Changing a minibinder against a Rhodoblastus DUF934 domain

The target was a DUF934 domain-containing protein from an unclassified Rhodoblastus.

Target sequence: MLLLDRQGEKVDSFAHLQDGEKIAGKTPIVPLAALEAELAVQGGAPLGVLVENNVRTAELEPYFGTLALIAIRFPSAADGRGFSLARQLREHGFTGLLRASGPLFSDQFPQALACGFDEVEIPDASAARQPVEHWLAARNRITLAYQHEHGLGESILDLRRARTLEKNLNGAKNV

Starting binder: QKFDFDIDFEGYDEEFVYNRAYNILDLFGVPATDENLEKMMKFLLKLYETEEYTFESHEKAEDFAKELAKQ

Here is the predicted structure of the unmutated complex.
Amino acid sequence: MLLLDRQGEKVDSFAHLQDGEKIAGKTPIVPLAALEAELAVQGGAPLGVLVENNVRTAELEPYFGTLALIAIRFPSAADGRGFSLARQLREHGFTGLLRASGPLFSDQFPQALACGFDEVEIPDASAARQPVEHWLAARNRITLAYQHEHGLGESILDLRRARTLEKNLNGAKNV
Amino acid sequence: QKFDFDIDFEGYDEEFVYNRAYNILDLFGVPATDENLEKMMKFLLKLYETEEYTFESHEKAEDFAKELAKQ
Repeated sequence: MLLLDRQGEKVDSFAHLQDGEKIAGKTPIVPLAALEAELAVQGGAPLGVLVENNVRTAELEPYFGTLALIAIRFPSAADGRGFSLARQLREHGFTGLLRASGPLFSDQFPQALACGFDEVEIPDASAARQPVEHWLAARNRITLAYQHEHGLGESILDLRRARTLEKNLNGAKNV
Repeated sequence: QKFDFDIDFEGYDEEFVYNRAYNILDLFGVPATDENLEKMMKFLLKLYETEEYTFESHEKAEDFAKELAKQ
């Protein structure tokens, strides 16, 4: 797995369970179905959760104060539901680490960051064909466009709609 | 209704498709005109319908963006 944030490649302090077992020296990431049981035994230790992209924010809100990490599974780069979920989690007050986990492409890094993801976790087969430099270059081109945006969840489409409204308000078309 | 494009998004989120089309065009220096965006979004939607978005799918999307640059 390749792990990236805004600064580039990083060492992962978390680990998904492997065959139901925790990895020594790592903070566990457990599936949502195991979350309540794990909270009962962790005694306040840091914990991450892995969720599917169709989970409702209400299912997670009770845990916002205790979770160190929410990882949202991306089954495919064609499935945009994880971006919407991330935006909703931030809007509803989650301030911990938010991770996109799956076979994303580097062109999607700016959208992930704009939706409130801190990190992307990429399978080795996908990462091998996408150097870290491509992710950072994509970030740089779009991040400059976002410097004047102030809210999480604003998008390039929102900016287009705002510009269309301004154009329509500023006058009629010349003939 | 508010959307300028004649596109059937087939249940995909408009914002997801639009933003990805914009980002791919921008990465290849292709002007994000309404014509180019509409073409790119339709192409992406076709790729999403038929198979999982693989590296082969992504290469087709990049090649399509490059062809738009020649227009």

Every structure and effect described here was computed, and none was measured.

The first variant combined L27T and Y48H, and the predicted effect was strongly negative. Binder L27, in helix 1, had rested against target D107 and A138, while Y48, in helix 2, had lain against target A78. Smaller, more polar side chains may have covered these surfaces poorly, but the model could not place the variant reliably, and neither change was tested alone. The starting binder remained the working design.

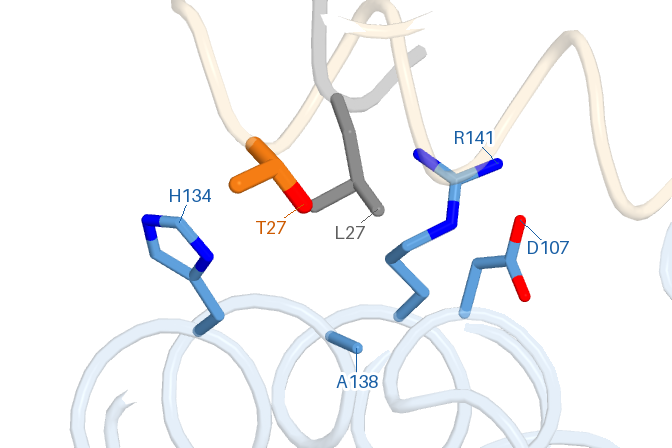
L27T near target D107, A138 and R141, with the old side chain gray, the new one orange and target residues blue. Throughout, dashed lines are the polar contacts of just the one model drawn; a bond that most other predictions lack is treated as absent in the text.

With E15R, predicted affinity decreased sharply. Binder E15, in helix 1, had formed a salt bridge with target R87, hydrogen-bonded to S155 and touched L157, though it also sat near the like-charged D158. No dependable complex emerged with arginine, plausibly because it set a long, positive side chain against target R87. The change was dropped.

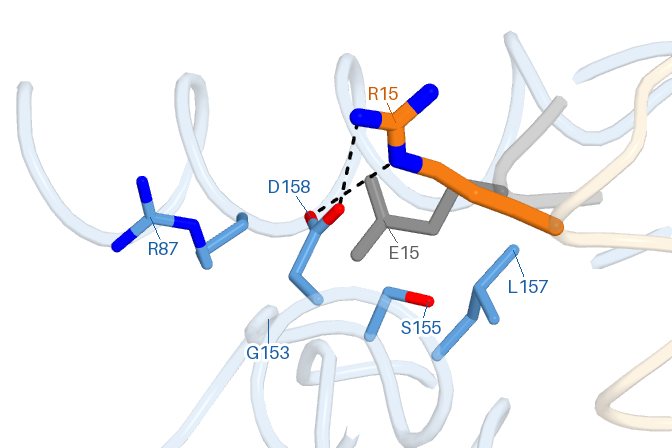
E15R with target R87, S155, L157 and D158.

D26A and F55N together increased predicted affinity. In helix 1, alanine gave up the salt bridge from binder D26 to target R141 but kept the backbone hydrogen bond. In helix 3, binder F55 had spread across target F105, S126, R129 and Q130, whereas asparagine touched only R129. Binder R20 also lost its hydrogen bond to the backbone of target A77. These losses did not explain the gain, but both changes entered the working design.

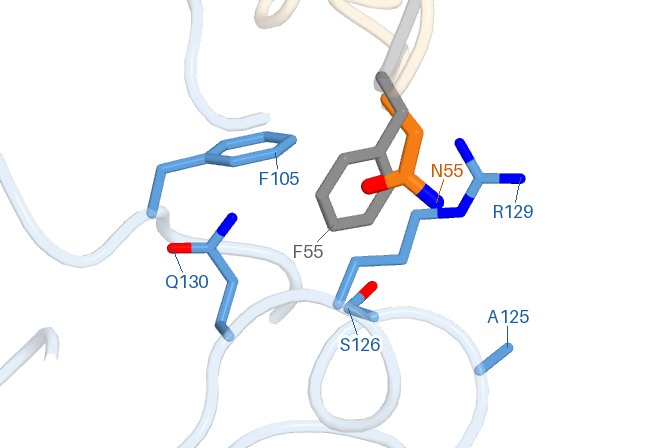
F55N with target F105, S126, R129 and Q130.

The pair F16V and E51D was predicted to be tolerated, with no clear gain or loss. Binder F16, in helix 1, had covered target A78, G80 and F83, and valine kept A78 and F83. In a binder loop, D51 lost the backbone hydrogen bond that E51 had made to target S76. New contacts, including those from binder N19 to target Q111 and Y146, may have compensated. The working design stayed as it was.

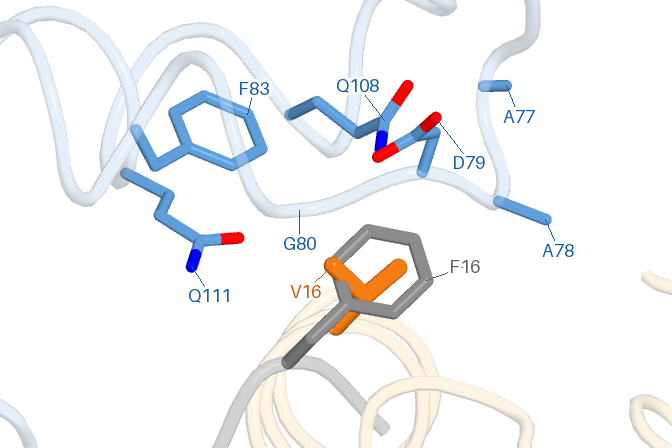
F16V with target A78, G80 and F83.

A variant carrying F5M and Y48Q was much less likely to bind, by the model, and was set aside. Binder F5, in the opening loop, had leaned on target R160, and Y48 on target A78. Both aromatic rings were replaced by flexible chains, and the binder's placement became uncertain. Position 48 had now lost its tyrosine in two poor variants, which suggested a role for the ring, although each had included another change.

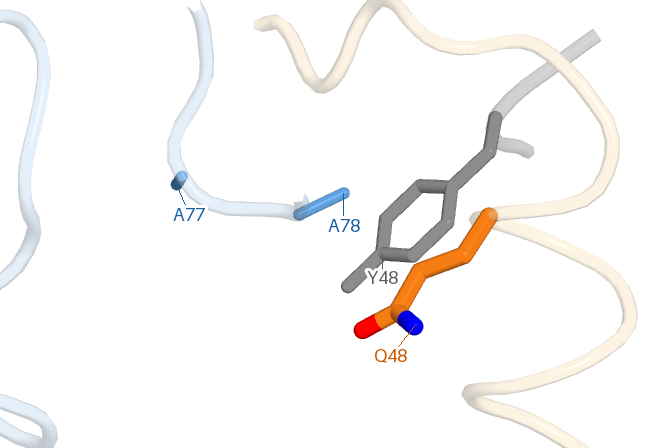
Y48Q beside target A77 and A78.

F16N, made alone, had a positive predicted effect. In place of the ring's nonpolar contacts with target A78, G80 and F83, asparagine hydrogen-bonded to the backbone of target A77 and to Q108. Binder N55 also gained a hydrogen bond to the backbone of target A125, while binder L27 lost contact with target D107 and A138. A short amide can both donate and accept hydrogen bonds, which probably suited the polar groups along this target loop. N16 was carried forward.

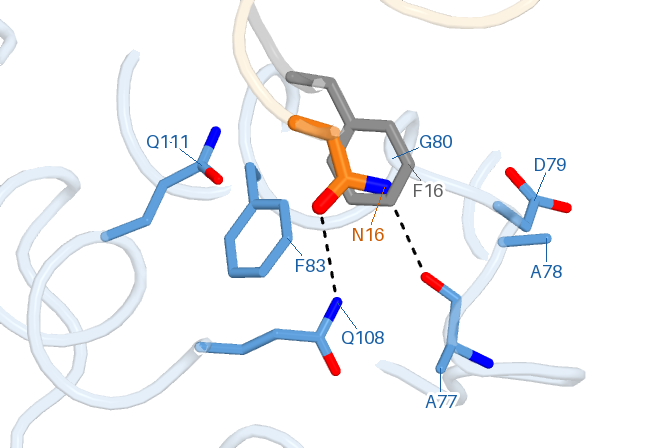
F16N with target A77, A78, G80, F83 and Q108.

Next came E14Q with R20I, a pair predicted to be severely damaging. Both changes removed a helix 1 salt bridge, from binder E14 to target R161 and from binder R20 to target D107. R20 had also lain along target Q108. The loss of charge pairing was a reasonable explanation, but without a trustworthy structure the cost could not be divided between the sites. Neither change was kept.

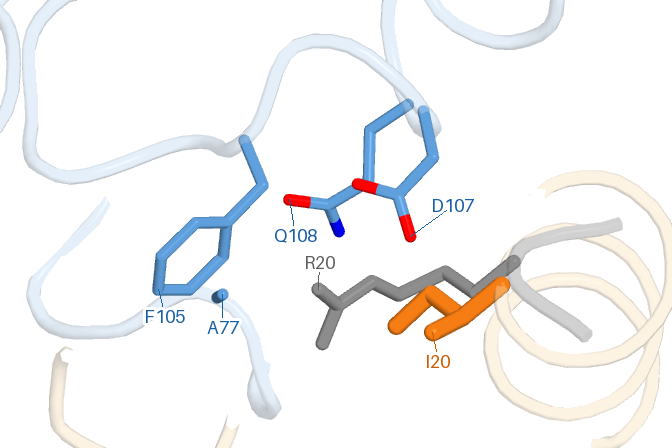
R20I with target D107 and Q108.

N55F restored the original residue at position 55, and predicted affinity decreased steeply. Binder N55 had hydrogen-bonded to the backbone of target A125 and touched R129. Phenylalanine reached target F105, A125, S126 and R129 but could not make that bond, and binder Y53 lost contact with target A77. This single change suggested that the site valued a small polar group above broad coverage, and that F55N had contributed to the earlier gain. N55 stayed.

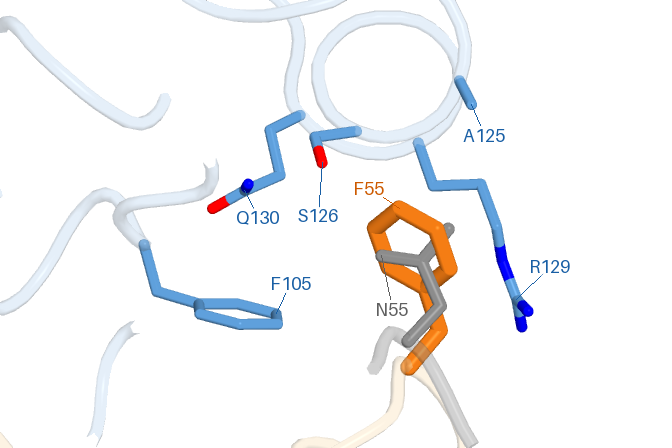
N55F with target F105, A125, S126 and R129.

D4N and E49K made the binder more likely to bind, by the model. In the binder's opening loop, N4 lost the salt bridge that D4 had made with target R160. Position 49, in helix 2, had no lasting target contact before or after, and binder E15 lost its contacts with target S155. Both changes made the acidic binder less negative, but the contacts offered no explanation for the improvement. The pair joined the working design.

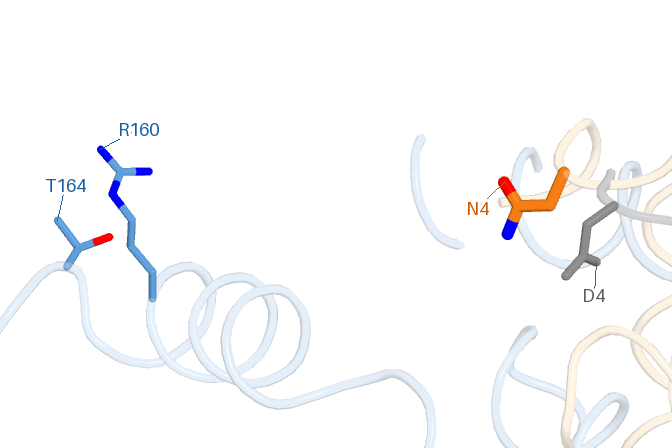
D4N near target R160 and T164.

For E15S, the predicted effect was neutral. Serine gave up the salt bridge from binder E15 to target R87 and only grazed target Q111. The bridge therefore seemed dispensable, and the earlier cost of E15R had more likely come from adding arginine's charge or bulk than from removing glutamate. The working design kept E15.

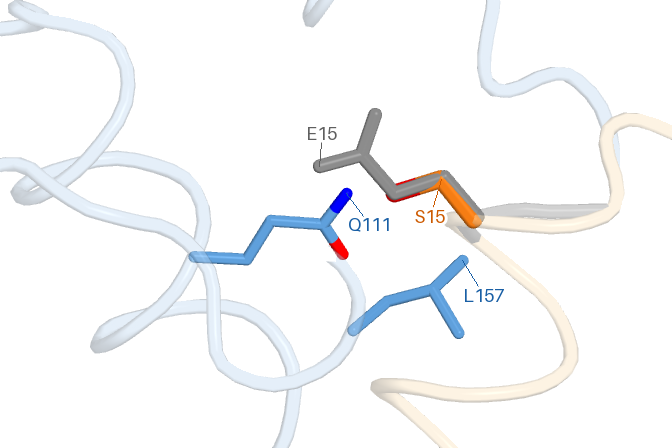
E15S with target Q111 and L157, the old binder overlaid on the new pose.

Combining N16T with H58M had a strongly negative predicted effect. By then binder N16 was hydrogen-bonding to the backbone of target A77 and A78 and to Q108, and touching G80. Binder H58, in helix 3, lay against target F105. Threonine may have been too short to reproduce the amide's bonds, and methionine lacked a flat ring to set against F105. With no reliable arrangement to inspect, both ideas remained guesses, and the variant was discarded.

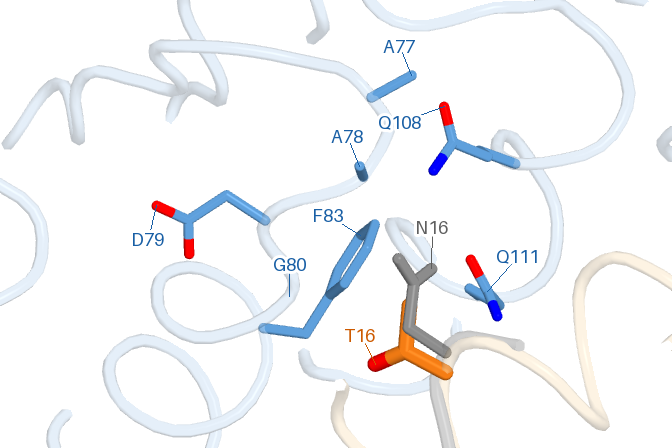
N16T with target A77, A78, G80 and Q108, the variant overlaid on the earlier design's pose.

Predicted affinity decreased greatly with Y53F and E59M. Binder position 53, in the loop before helix 3, still touched target F105 after losing its hydroxyl. M59, in helix 3, lost the salt bridge from E59 to target R129 and made no steady contact in its place. Losing this polar partner for R129 was the more visible cause, though a role for the hydroxyl could not be excluded. The working design was unchanged.

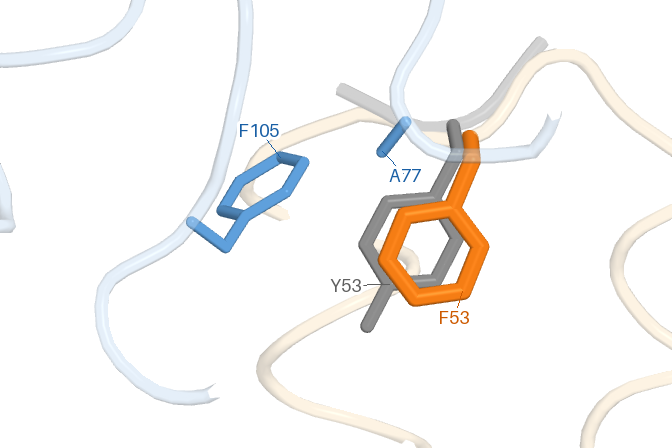
Y53F beside target A77 and F105.

N16F with N55I was predicted to be highly damaging. Binder F16 returned to target A78, G80 and F83, while I55 touched target F105 and R129. Gone were the hydrogen bonds from N16 to target A77, A78 and Q108, and from N55 to the backbone of target A125 and S126. Binder N23 also let go of target D107. The result agreed with the single changes at both positions, where asparagine had outperformed phenylalanine, and both asparagines were retained.

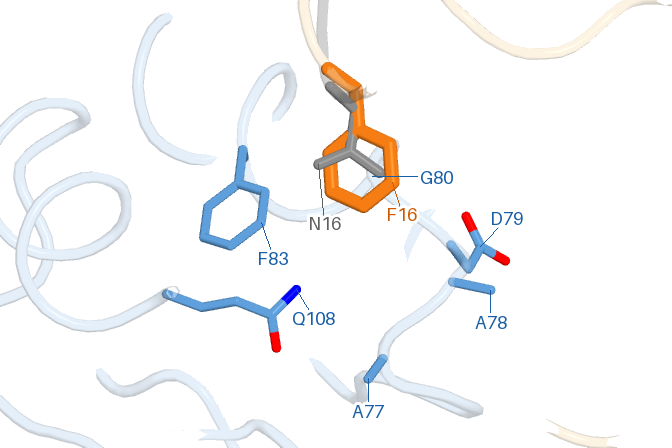
N16F with target A78, G80, F83 and Q108, the old binder overlaid on the new pose.

Y18F and F28N, both in helix 1, were predicted to be advantageous. In the working design binder Y18 had no stable target contact, whereas F18 settled against target I156 and L157. Position 28 made no lasting target contact with either residue. Elsewhere, the backbone of binder A32 gained a hydrogen bond to target R160, and binder E56 formed a salt bridge with target R129. Removing the hydroxyl may have suited the ring to its nonpolar neighbors, although F28N could have acted through the binder's fold. Both changes were carried forward.

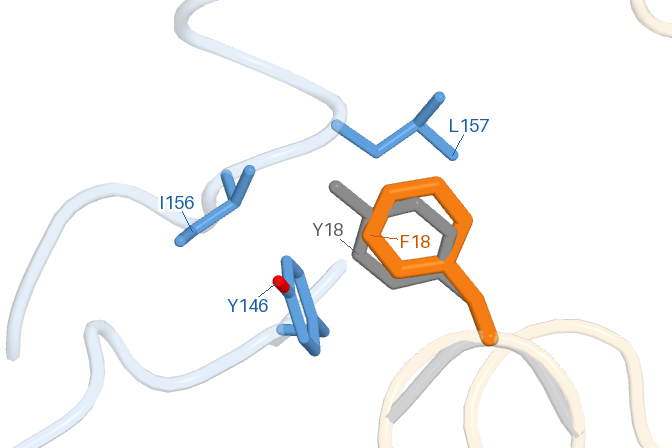
Y18F with target I156 and L157, the old binder overlaid on the new pose.

The variant with N16E and F18L was less likely to bind, by the model, and the binder shifted on the target. Binder E16 kept the hydrogen bond to target Q108 and touched G80 and F83, but lost the backbone bonds to A77 and A78, as might be expected of a carboxylate with no hydrogen to donate. Binder L18 held target L157 but no longer reached I156, and the bond from binder A32 to target R160 disappeared. Either change could have been responsible, and neither was adopted.

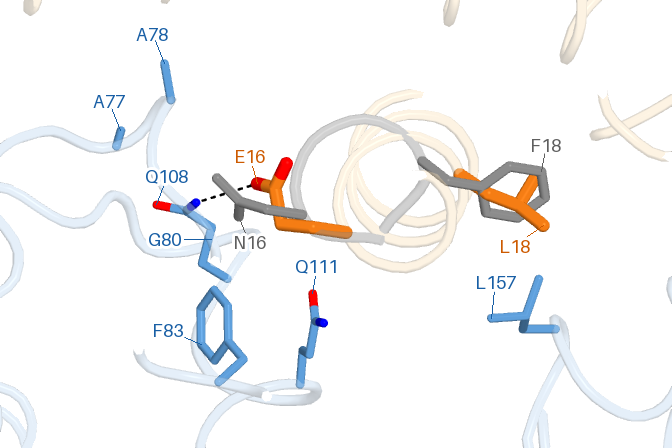
N16E and F18L with target A77, A78, Q108 and L157.

L37D and H58Y had a negative predicted effect. In helix 2, binder L37 had only brushed target R160, and aspartate formed a salt bridge with it. Binder Y58 kept the histidine's contact with target F105, reached D107 and Q130, and hydrogen-bonded to S106. These added contacts left the decline unexplained, though replacing a leucine with a charge may have unsettled the binder's helix. The pair was not kept.

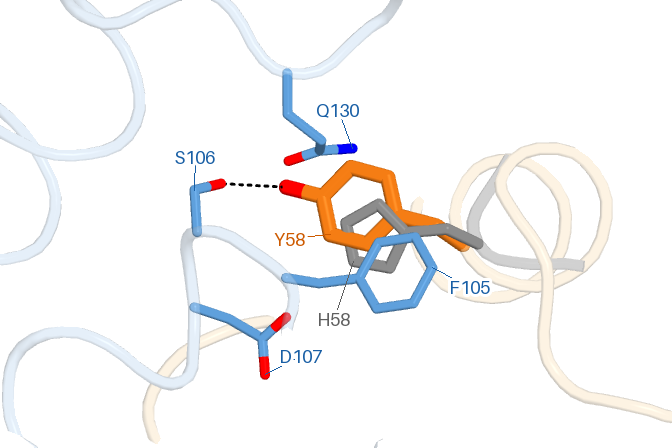
H58Y with target F105, S106, D107 and Q130.

E59Q left predicted affinity essentially unchanged. The salt bridge from binder E59 to target R129 became a hydrogen bond from glutamine. A neutral polar partner thus appeared sufficient, perhaps helped by the charge of nearby binder E56. This fitted the poor result of the variant containing E59M, which could form neither bond. E59 remained in the working design.

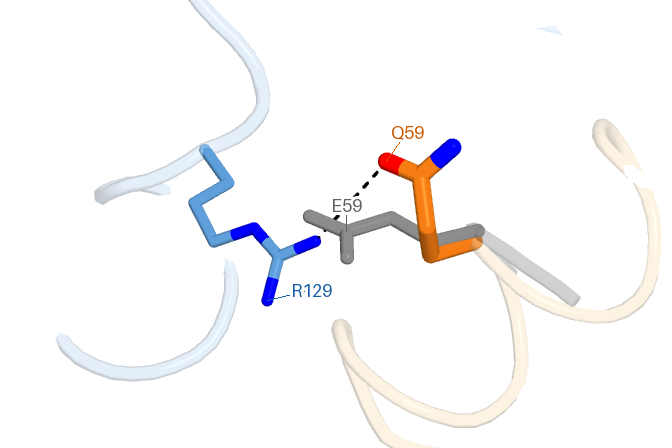
E59Q facing target R129.

E15R together with R20A was predicted to be very damaging, and the model found no convincing complex. Binder E15 had paired with target R87, while binder R20 had paired with target D107 and touched Q108. Since E15R had been so costly on its own, this variant said little about R20A. Both changes were left out.

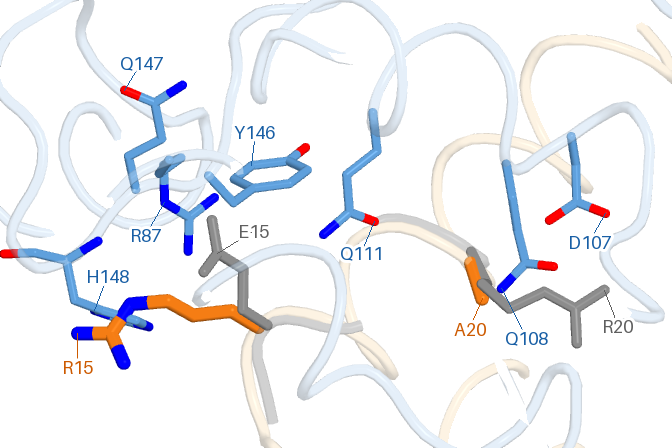
E15R and R20A with target R87, D107 and Q108, the variant overlaid on the earlier design's pose.

The best design overall carried D4N, F16N, Y18F, D26A, F28N, E49K and F55N. By the model, it was far more likely to bind than the starting binder, and its interface was predicted with confidence.

Final binder: QKFNFDIDFEGYDEENVFNRAYNILALNGVPATDENLEKMMKFLLKLYKTEEYTNESHEKAEDFAKELAKQ

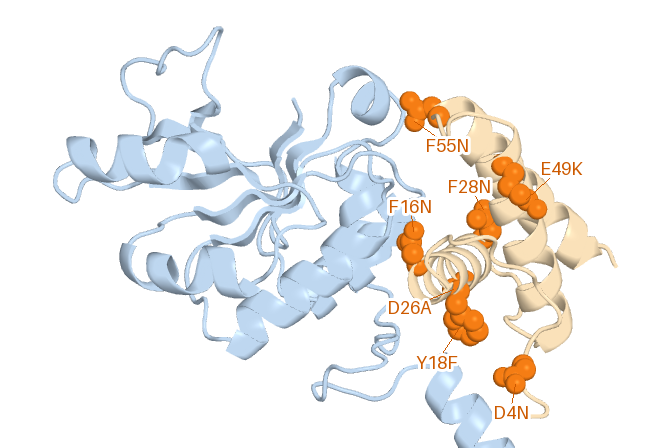
The whole final complex, with the target pale blue, the binder pale orange and side chains that differ from the start as orange spheres.

The predictions favored, most clearly, short amides that could hydrogen-bond to the target's backbone: binder N16 at target A77 and A78, and binder N55 at target A125 and S126. They also favored a polar partner for target R129 at binder position 59, where glutamate and glutamine served about equally.

Other preferences were less certain because they came from paired changes. These were binder F18 against target I156 and L157, R20 opposite target D107, L27 near target A138, Y48 against target A78, and Y53 and H58 against target F105.

The predictions argued against phenylalanine at binder positions 16 and 55, and against arginine at position 15, near target R87. Extra contacts alone were a poor guide: designs improved in the model while losing salt bridges to target R141 and R160, and the variant that added one to R160 fared worse.